# Shaping an antibody interface on a GFA family protein

At the centre of this site sat an aspartate, carried on a loop and held between two arginines of the starting antibody, one from each chain. It belonged to our target, a GFA family protein from Parvibaculum sp.

Target sequence: MTVPFSGGCQCGAVRYEVSAEPLAVFLCHCRACQYESAGGPSVVVMVPEPAFKMTGTPKGHTVIADSGTPTTRCFCGECGTPLFGKPSGDFPFVMLRAGSMDDASWLKPHSTIWVSSAQPWAAISDDIPRFEGNPVM

Starting antibody Fv: VH: QVQLQQSGPELVRPGASVKISCKASGYTYFFEPLNWVKQRPGQGLEWIGWIIAFDDVTKYNEKFKGKATLTVDKSSSTAFMQLSSLTSEDSAVYFCATRQTGSGEYWGQGTTVTVSS VL: DIVMTQAAFSNPVTLGTSASISCRSSKSAKQFFNVVPLYWYLQRPGQSPQLLIYRASNLESGVPDRFSGSGSGTDFALRISRVEAEDVGVYYCGQYEDGTLTFGTGTKLELK

Here is the predicted structure of the unmutated complex.
């Protein structure tokens, strides 16, 4: 059962619920994801913004993502859990971090992206499409 | 519905500073940039910069670095732009604008700044 | 630095006929899941700009469906299928790139 699904930070101060299926699930190796996750890849779950509801107040920091889009990275200020990224402008998505989901076991990655910046020690499967940067389609 | 209400016209002297405001009502998310745009009489639109209220991050057009300073007061849902060291080149109408995903794009009515001796 | 070029005037049009306004960017618009950050605005005399088209081809809510947008890469166009008097004004394209917004030079729509 994938909808609705929920998540939040480890301490419970920030919670969310999503009322739609993910549009895509990426294994992202961009440098921004590496900084945020302290590793790579980051498992990123793209959901429609209108389907995303949140309680609690995260902290955030806006960076220019490797794609060039300003993205606010949200995390719990009490426990540090990374929660989601929100691209600014006309991008109607919330980019969840799968580690914040209550149950992420049903996720099926669609592609590996930003392989051009992947660290040499990162395992990258041949079972799904790879992209040097953002997926084209 | 989102509305952006800007402060009234300003008549200022060269070398002075001016601070104009843009008050948002009906605004439900602070993740979207609030943009400021300049338009001199009879001329086109020129982007000055944006501010994201959630974390106060700003981005400026290089031409306006040192000229414009963007801030926001979250408690009053009001964004501000300060223009410093005014010259006649700063005489223009200044707009604020923001796009709210799922709702549309909204523009303030414009604030006329006139720099004269 | 991105430069967005538009002709200063459209070809004059008769009410009820079609018009097309072009916009050329010096840098190809980046895309992600068919999001092309290219926008069309109308500014009527004495008014704030009004968004007509977002993401190159999507009609903004409340804008008449006689407006349409097309194009990709560096070349974009706004089409008005049946020009009305209220369509007179200056049309701007805008491109969002690397956290910055660049407006085109503006095209004034004229009636014969």
């Amino acid at each position: 059962m994938t909808v609705p699904f929920s998540g939040g930070c480890q301490c419970g101060a920030v919670r969310y619920e999503v009322s739609a299926e993910p549009l895509a699930v990426f294994l992202c190796h961009c440098r921004a994801c590496q900084y945020e996750s302290a590793g790579g890849p980051s498992v990123v779950v793209m959901v429609p913004e209108p389907a995303f509801k949140m309680t609690g107040t995260p902290k955030g920091h806006t960076v220019i993502a490797d794609s060039g889009t300003p993205t606010t990275r949200c995390f719990c200020g009490e426990c540090g859990t990374p929660l989601f990224g929100k691209p600014s402008g006309d991008f109607p998505f919330v980019m969840l971090r799968a580690g914040s989901m209550d149950d992420a076991s049903w996720l099926k990655p669609h592609s590996t992206i930003w392989v051009s910046s992947a660290q040499p020690w990162a395992a990258i499967s041949d079972d799904i499409p790879r992209f040097e940067g953002n997926p084209v389609m | 519905q989102v509305q952006l209400q800007q402060s009234g016209p300003e008549l200022v002297r060269p070398g002075a500073s001016v601070k104009i405001s843009c008050k948002a009502s009906g605004y439900t998310y602070f993740f979207e940039p609030l943009n400021w745009v300049k338009q001199r009489p009879g001329q086109g639109l020129e982007w000055i910069g944006w501010i994201i209220a959630f974390d106060d991050v700003t981005k400026y057009n290089e031409k306006f670095k040192g000229k414009a300073t963007l801030t926001v007061d979250k408690s009053s849902s009001t964004a501000f732009m300060q223009l410093s060291s005014l010259t006649s080149e700063d005489s223009a109408v200044y707009f604020c604008a923001t796009r709210q995903t799922g709702s549309g794009e909204y523009w303030g009515q414009g604030t006329t700044v006139t720099v004269s001796s | 630095d991105i430069v967005m070029t538009q002709a200063a005037f459209s070809n004059p049009v008769t009410l009820g006929t079609s018009a097309s306004i072009s916009c050329r960017s010096s840098k190809s618009a980046k895309q992600f899941f068919n999001v092309v950050p290219l926008y069309w605005y109308l500014q009527r005399p004495g008014q704030s700009p009004q968004l007509l088209i977002y993401r190159a081809s999507n009609l903004e809510s409340g804008v008449p469906d006689r407006f349409s947008g097309s194009g990709s890469g560096t070349d974009f166009a706004l089409r008005i299928s049946r020009v009305e008097a209220e369509d007179v004004g200056v049309y701007y394209c805008g491109q969002y790139e690397d956290g910055t917004l660049t407006f085109g030079t503006g095209t004034k729509l004229e009636l014969k």

Every structure and binding effect I describe was predicted by computer, and none was measured at the bench. I mark heavy-chain residues H: and light-chain residues L:, numbered sequentially along each chain rather than by an antibody scheme. Target residues have no prefix.

The aspartate was D90, and its partners were H:R99 and L:R55. On one side, the heavy chain lay along the target strands carrying T62 and T72. On the other, the first light-chain loop, CDR-L1, reached a hydrophobic patch around F26 and M46. A script chose the substitutions, and each variant was built on the current lead and compared with it.

## The D90 loop and its surroundings

L:P37L appeared, in the prediction, to improve binding greatly. The proline, in CDR-L1, had made no steady contact, whereas leucine packed against D90 and F91. Nearby, L:V35 and L:R55 picked up P92 and L:Y96 reached S88, although H:E32 and H:P33 lost contacts with the same target loop. Leucine probably filled space that proline could not reach, and it may also have let the backbone settle differently. This variant became the current lead.

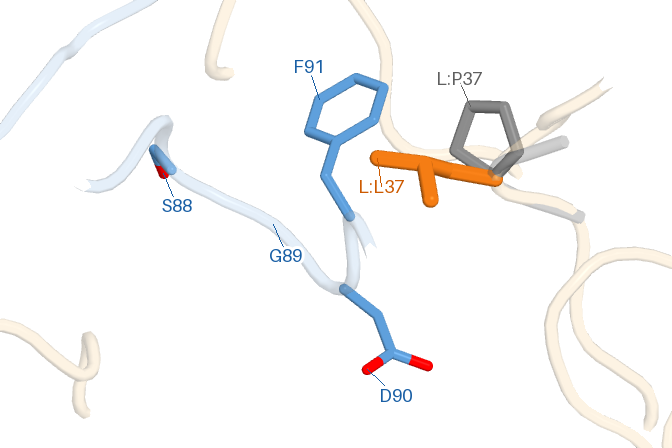
L:P37L beside target S88, G89, D90 and F91, with the old binder laid onto the new pose; the old side chain is gray, the new one orange and the target blue. Dashes in these pictures mark polar contacts in a single prediction; some don't hold up in repeat predictions, and the text doesn't count them.

The variant combining H:R99F and L:G99I was predicted to lose a great deal of affinity. No reliable pose emerged, so I can only reason from the lead. Phenylalanine in CDR-H3 could not replace the arginine's salt bridge to D90, and isoleucine added branched bulk where a CDR-L3 glycine had just grazed P70. Either could have been responsible.

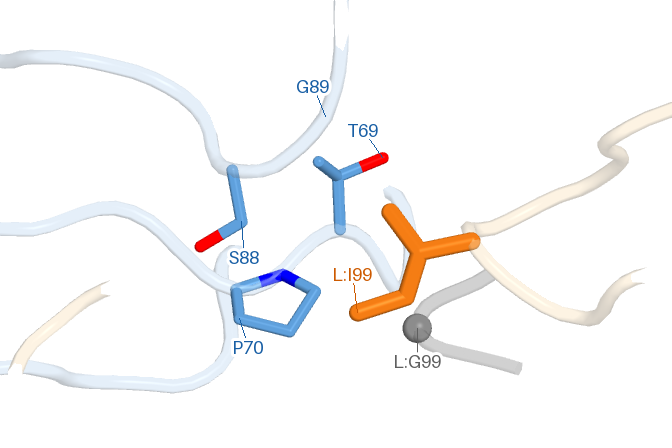
L:G99I near target T69, P70, S88 and G89.

The model said that H:F30L with H:D55L severely weakened the interface. Again it could not place the antibody with confidence. H:F30 had no steady target contact, but H:D55, in CDR-H2, had hydrogen-bonded to both the backbone and the side chain of T62. A leucine side chain can do neither, which made it my main suspect, though H:F30 might have supported its own loop.

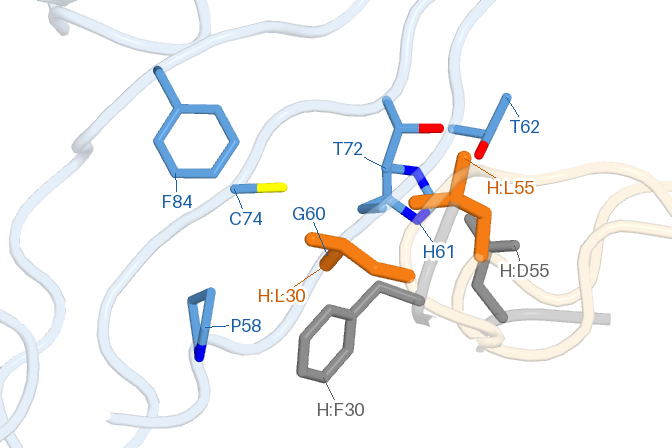
H:D55L and H:F30L laid onto the earlier design's pose, with target residues including G60, H61, T62 and T72.

H:R99K with L:V35D appeared to impair predicted binding badly. This pair also left the pose uncertain. Lysine kept the positive charge facing D90 but lacked arginine's broad hydrogen-bonding head. Aspartate put a charge where valine had nestled against F91, P92 and F93, a greasy surface that would offer little in return for shedding water. The two effects could not be separated.

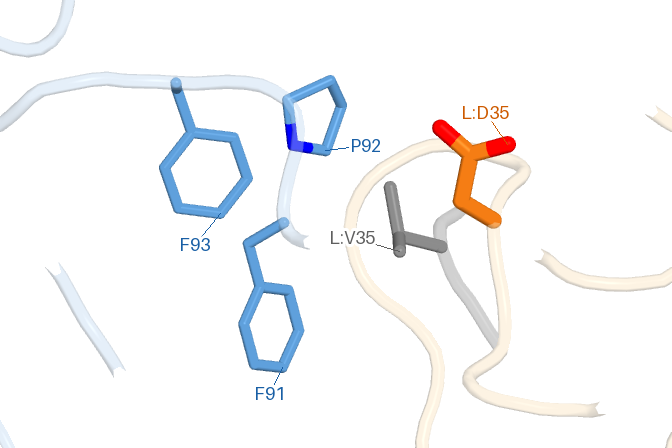
L:V35D laid onto the earlier design's pose, beside target F91, P92 and F93.

## The T72 face and the aromatic patch

The variant carrying H:F31W, L:L37F and L:Y54S was expected to lose affinity. In CDR-H1, tryptophan kept the phenylalanine's contacts with T72 and K86 and added C74 and F84. L:F37 still lay against D90 and F91, and framework position L:54 only brushed D90 with either side chain. However, L:V35 lost F91 and L:R55 lost a hydrogen bond to the D90 backbone. The larger ring at L:37 may have disturbed its neighbours, and the added contacts evidently did not compensate.

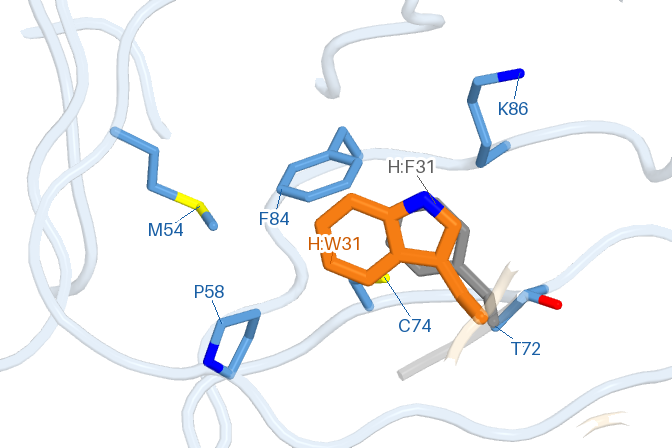
H:F31W against target residues including T72, C74, F84 and K86.

The model said that H:F31T alone left the interface about as strong as before. Threonine stayed against T72 and gave up K86. I inferred that an aromatic ring contributed little here, so this position was unlikely to be an anchor. The lead stayed as it was.

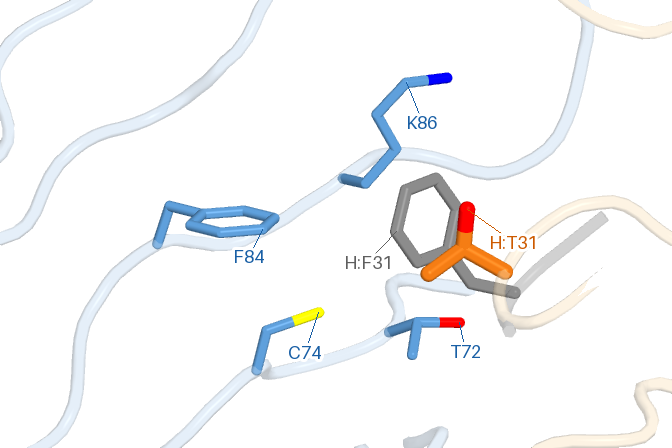
H:F31T beside target T72, C74, F84 and K86.

L:F32Y appeared to improve binding in the prediction. The phenylalanine had rested on M46, F93 and P135. Tyrosine kept F93 but otherwise lay against T69, P87 and F91. Along CDR-L1, L:F33 gained M95 and P135 and L:N34 reached M137, while L:R55 lost some packing on D90. No hydrogen bond from the new hydroxyl was evident, so the benefit may have come from the ring moving and leaving room for its neighbour. This became the current lead.

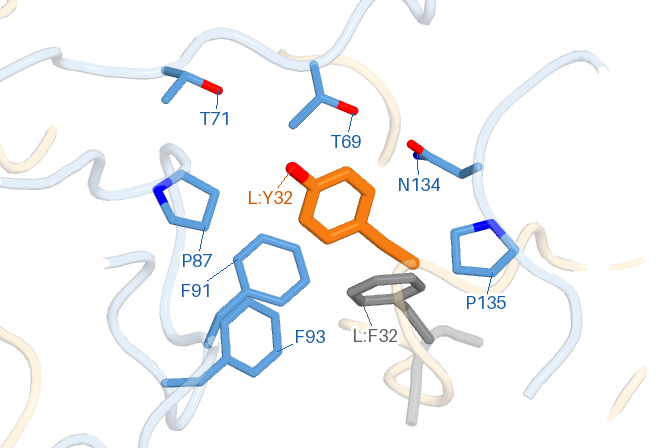
L:F32Y among target residues including T69, P87, F91, F93 and P135.

## The G60–T62 strand and the S88–G89 edge

The variant pairing H:F54L with L:A56V was predicted to gain affinity. In CDR-H2, phenylalanine had spread across P58, K59, G60 and T72, whereas leucine packed only on G60. Position L:56, in CDR-L2, made no steady contact before or after. The contacts did not explain the gain, and neither substitution was tested alone. Both were carried forward.

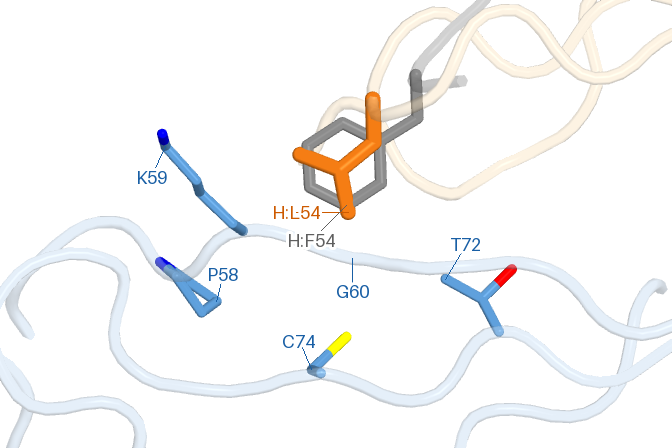
H:F54L near target P58, K59, G60, T72 and C74.

The model said that H:L54F, L:Y39W and L:Y96I together greatly weakened the interface. The restored phenylalanine regained K59 and T72, and L:39 still only skimmed D90. In CDR-L3, isoleucine lost the tyrosine's hydrogen bond to S88 and its packing on S88 and G89. The heavy chain gained contacts with those two residues, but L:Y32 left T69 and P87, and L:K30 lost its hydrogen bond to the S67 backbone. Earlier leads had tolerated H:F54, so I suspected the light-chain changes more.

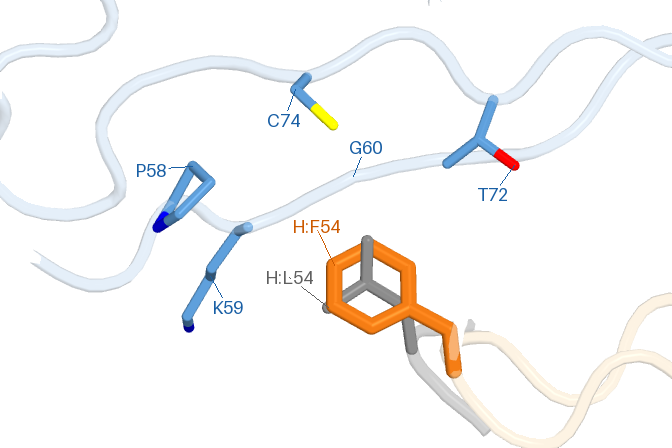
H:L54F near target P58, K59, G60, T72 and C74.

L:Y96F appeared to have no real effect on predicted binding. Removing the hydroxyl cost the hydrogen bond and packing with S88, but the ring remained on G89. That suggested the hydrogen bond was dispensable, and that a flat ring against this small residue might be enough. It did not displace the lead.

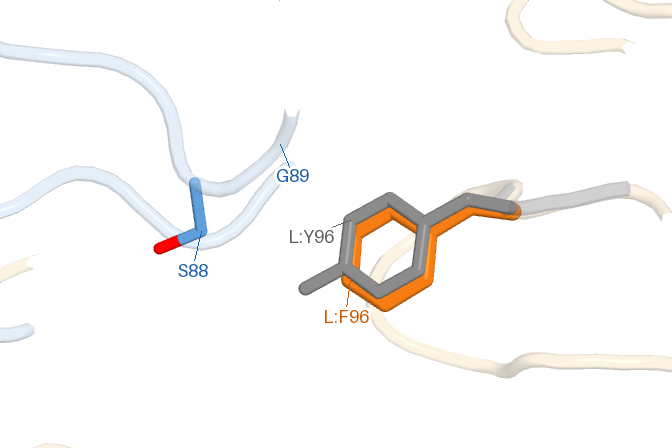
L:Y96F beside target S88 and G89.

The variant combining H:F31T, H:V57A and L:Y96F was expected to gain affinity. H:T31 now only grazed T72, C74 and K86, alanine in CDR-H2 kept the valine's contact with T62, and L:F96 packed on S88 and G89. H:F31T and L:Y96F had each been neutral alone, the former on an earlier lead. That pointed toward the smaller side chain at H:57 or a combined effect, without settling which. All three entered the current lead.

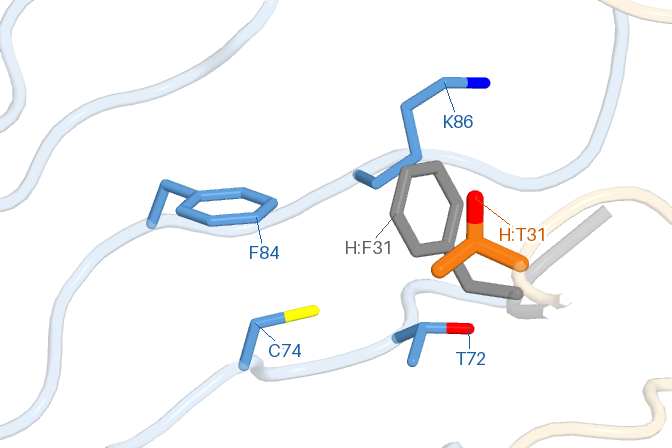
H:F31T beside target T72, C74, F84 and K86.

The model said that H:D55L, H:A57Q and L:D98E sharply weakened the interface. Leucine still touched H61 and T62 but lost the aspartate's hydrogen bonds. Glutamine made only glancing contact where alanine had packed on T62, and the longer acid in CDR-L3 loosened its hold on G68. H:L54 also came away from K59 and G60, and L:K30 from S67. Both variants containing H:D55L had fared badly, consistent with a need for polar pairing at T62, though each carried other changes.

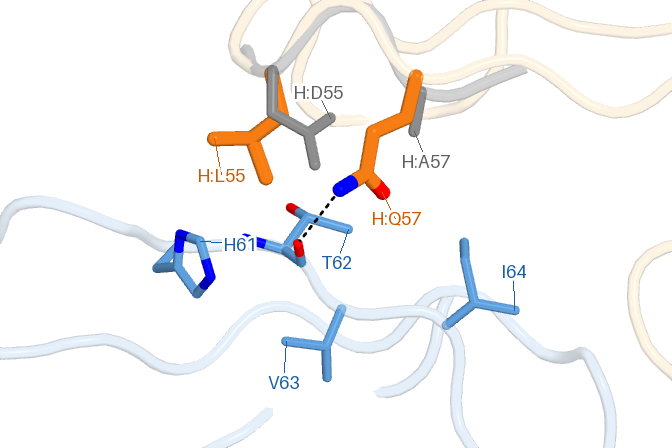
H:D55L and H:A57Q along target H61, T62, V63 and I64, with the old binder laid onto the new pose.

H:D55S with H:G102T and L:F96W appeared, by prediction, to impair binding. Serine kept a hydrogen bond to the T62 side chain but not to its backbone. Threonine in CDR-H3 added packing on E49, while tryptophan lost steady contact with S88 and G89. The weaker pairing at T62 or the poorly seated larger ring could each have explained the decline.

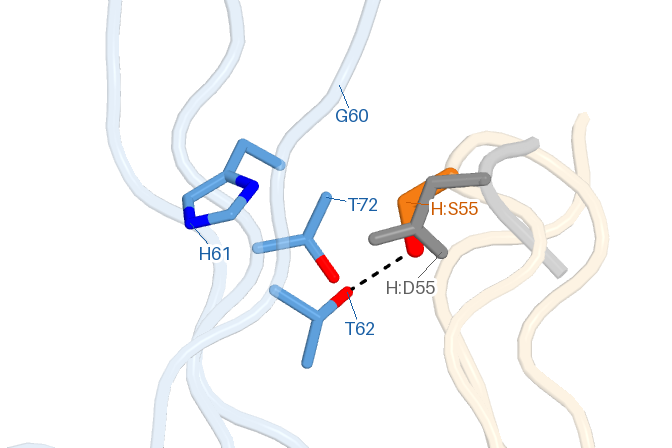
H:D55S beside target G60, H61, T62 and T72.

## The E49 rim and the M46 patch

The H:G102K variant was predicted to keep roughly the affinity of the current lead. Glycine had hardly reached E49, whereas lysine formed a salt bridge with it and hydrogen bonds to the backbones of E49 and F52. It also came close to the like charge of K53. That repulsion, with the cost of pinning down a flexible, hydrated side chain, may have cancelled the benefit. The glycine stayed.

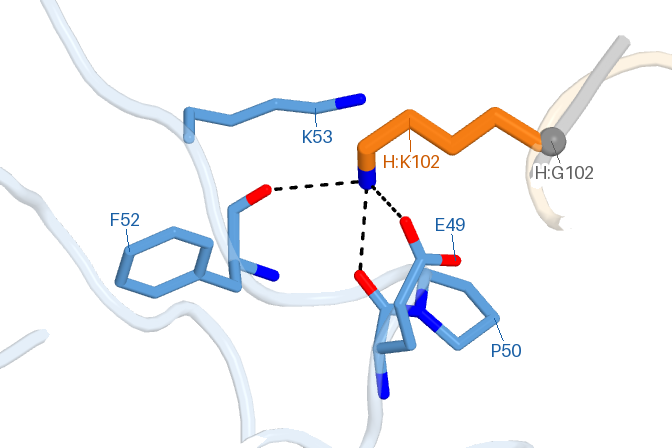
H:G102K near target E49, P50, F52 and K53.

The model said that L:F33Y left the interface essentially intact. Both rings packed against F26, M46, F93, M95, N134, P135 and M137, and elsewhere H:T101 gained a hydrogen bond to D90. The patch seemed to accept a hydroxyl without rewarding it, and the lead kept its phenylalanine.

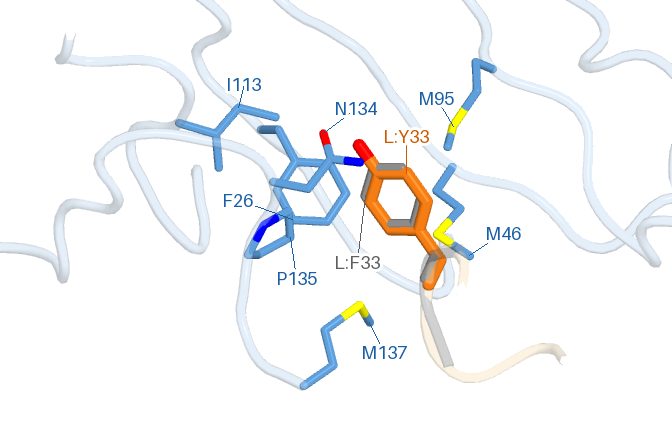
L:F33Y against target residues including F26, M46, M95, P135 and M137.

H:G102K with L:F33V and L:V35W appeared to impair predicted binding severely. Valine at L:33 abandoned the patch, apart from a faint touch on P135. Tryptophan at L:35 kept F91 but traded P92 for F93. The pose shifted, L:Y32 lost T69 and P87, L:K30 lost S67, and H:K102 found no steady partner. Since the lysine alone had been neutral, the likelier causes were the emptied patch, the added bulk at L:35, or both.

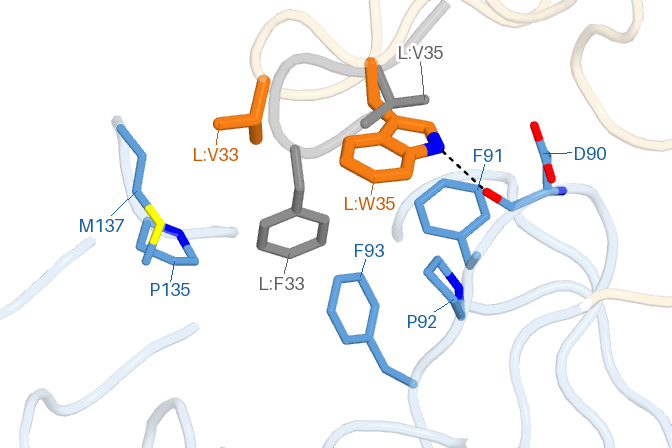
L:F33V and L:V35W near target residues including F91, P92, F93 and P135, with the old binder laid onto the new pose.

## The whole interface

The best design overall carried H:F31T, H:F54L and H:V57A, together with L:F32Y, L:P37L, L:A56V and L:Y96F. It was predicted to bind far better than the starting antibody, and its interface was modelled with confidence.

Final antibody Fv: VH: QVQLQQSGPELVRPGASVKISCKASGYTYFTEPLNWVKQRPGQGLEWIGWIIALDDATKYNEKFKGKATLTVDKSSSTAFMQLSSLTSEDSAVYFCATRQTGSGEYWGQGTTVTVSS VL: DIVMTQAAFSNPVTLGTSASISCRSSKSAKQYFNVVLLYWYLQRPGQSPQLLIYRVSNLESGVPDRFSGSGSGTDFALRISRVEAEDVGVYYCGQFEDGTLTFGTGTKLELK

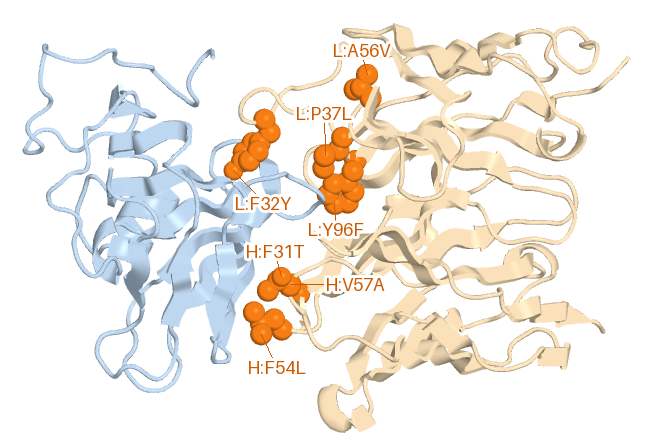
The whole final complex, with the target pale blue, the binder pale orange and the side chains that differ from the start shown as orange spheres.

So what did this target want? The predictions most clearly favored hydrophobic CDR-L1 side chains fitted around the D90 loop: leucine at L:37 against D90 and F91, and tyrosine at L:32 against P87, F91 and F93. The favored designs also kept phenylalanine or tyrosine at L:33 on the M46 patch, and a compact valine at L:35.

The polar anchors they retained were H:R99 and L:R55 on D90, H:E32 on K86, and H:D55 on T62. Smaller side chains at H:31, H:54 and H:57 were accommodated, as was either phenylalanine or tyrosine at L:96. Reaching for E49 with a lysine brought no net gain.

With the caution that these changes came in combinations, the predictions argued against replacing H:R99 or H:D55, shrinking L:33, putting charge or bulk at L:35, and using isoleucine or tryptophan at L:96. They favored a close fit around the D90 loop over simply adding contacts.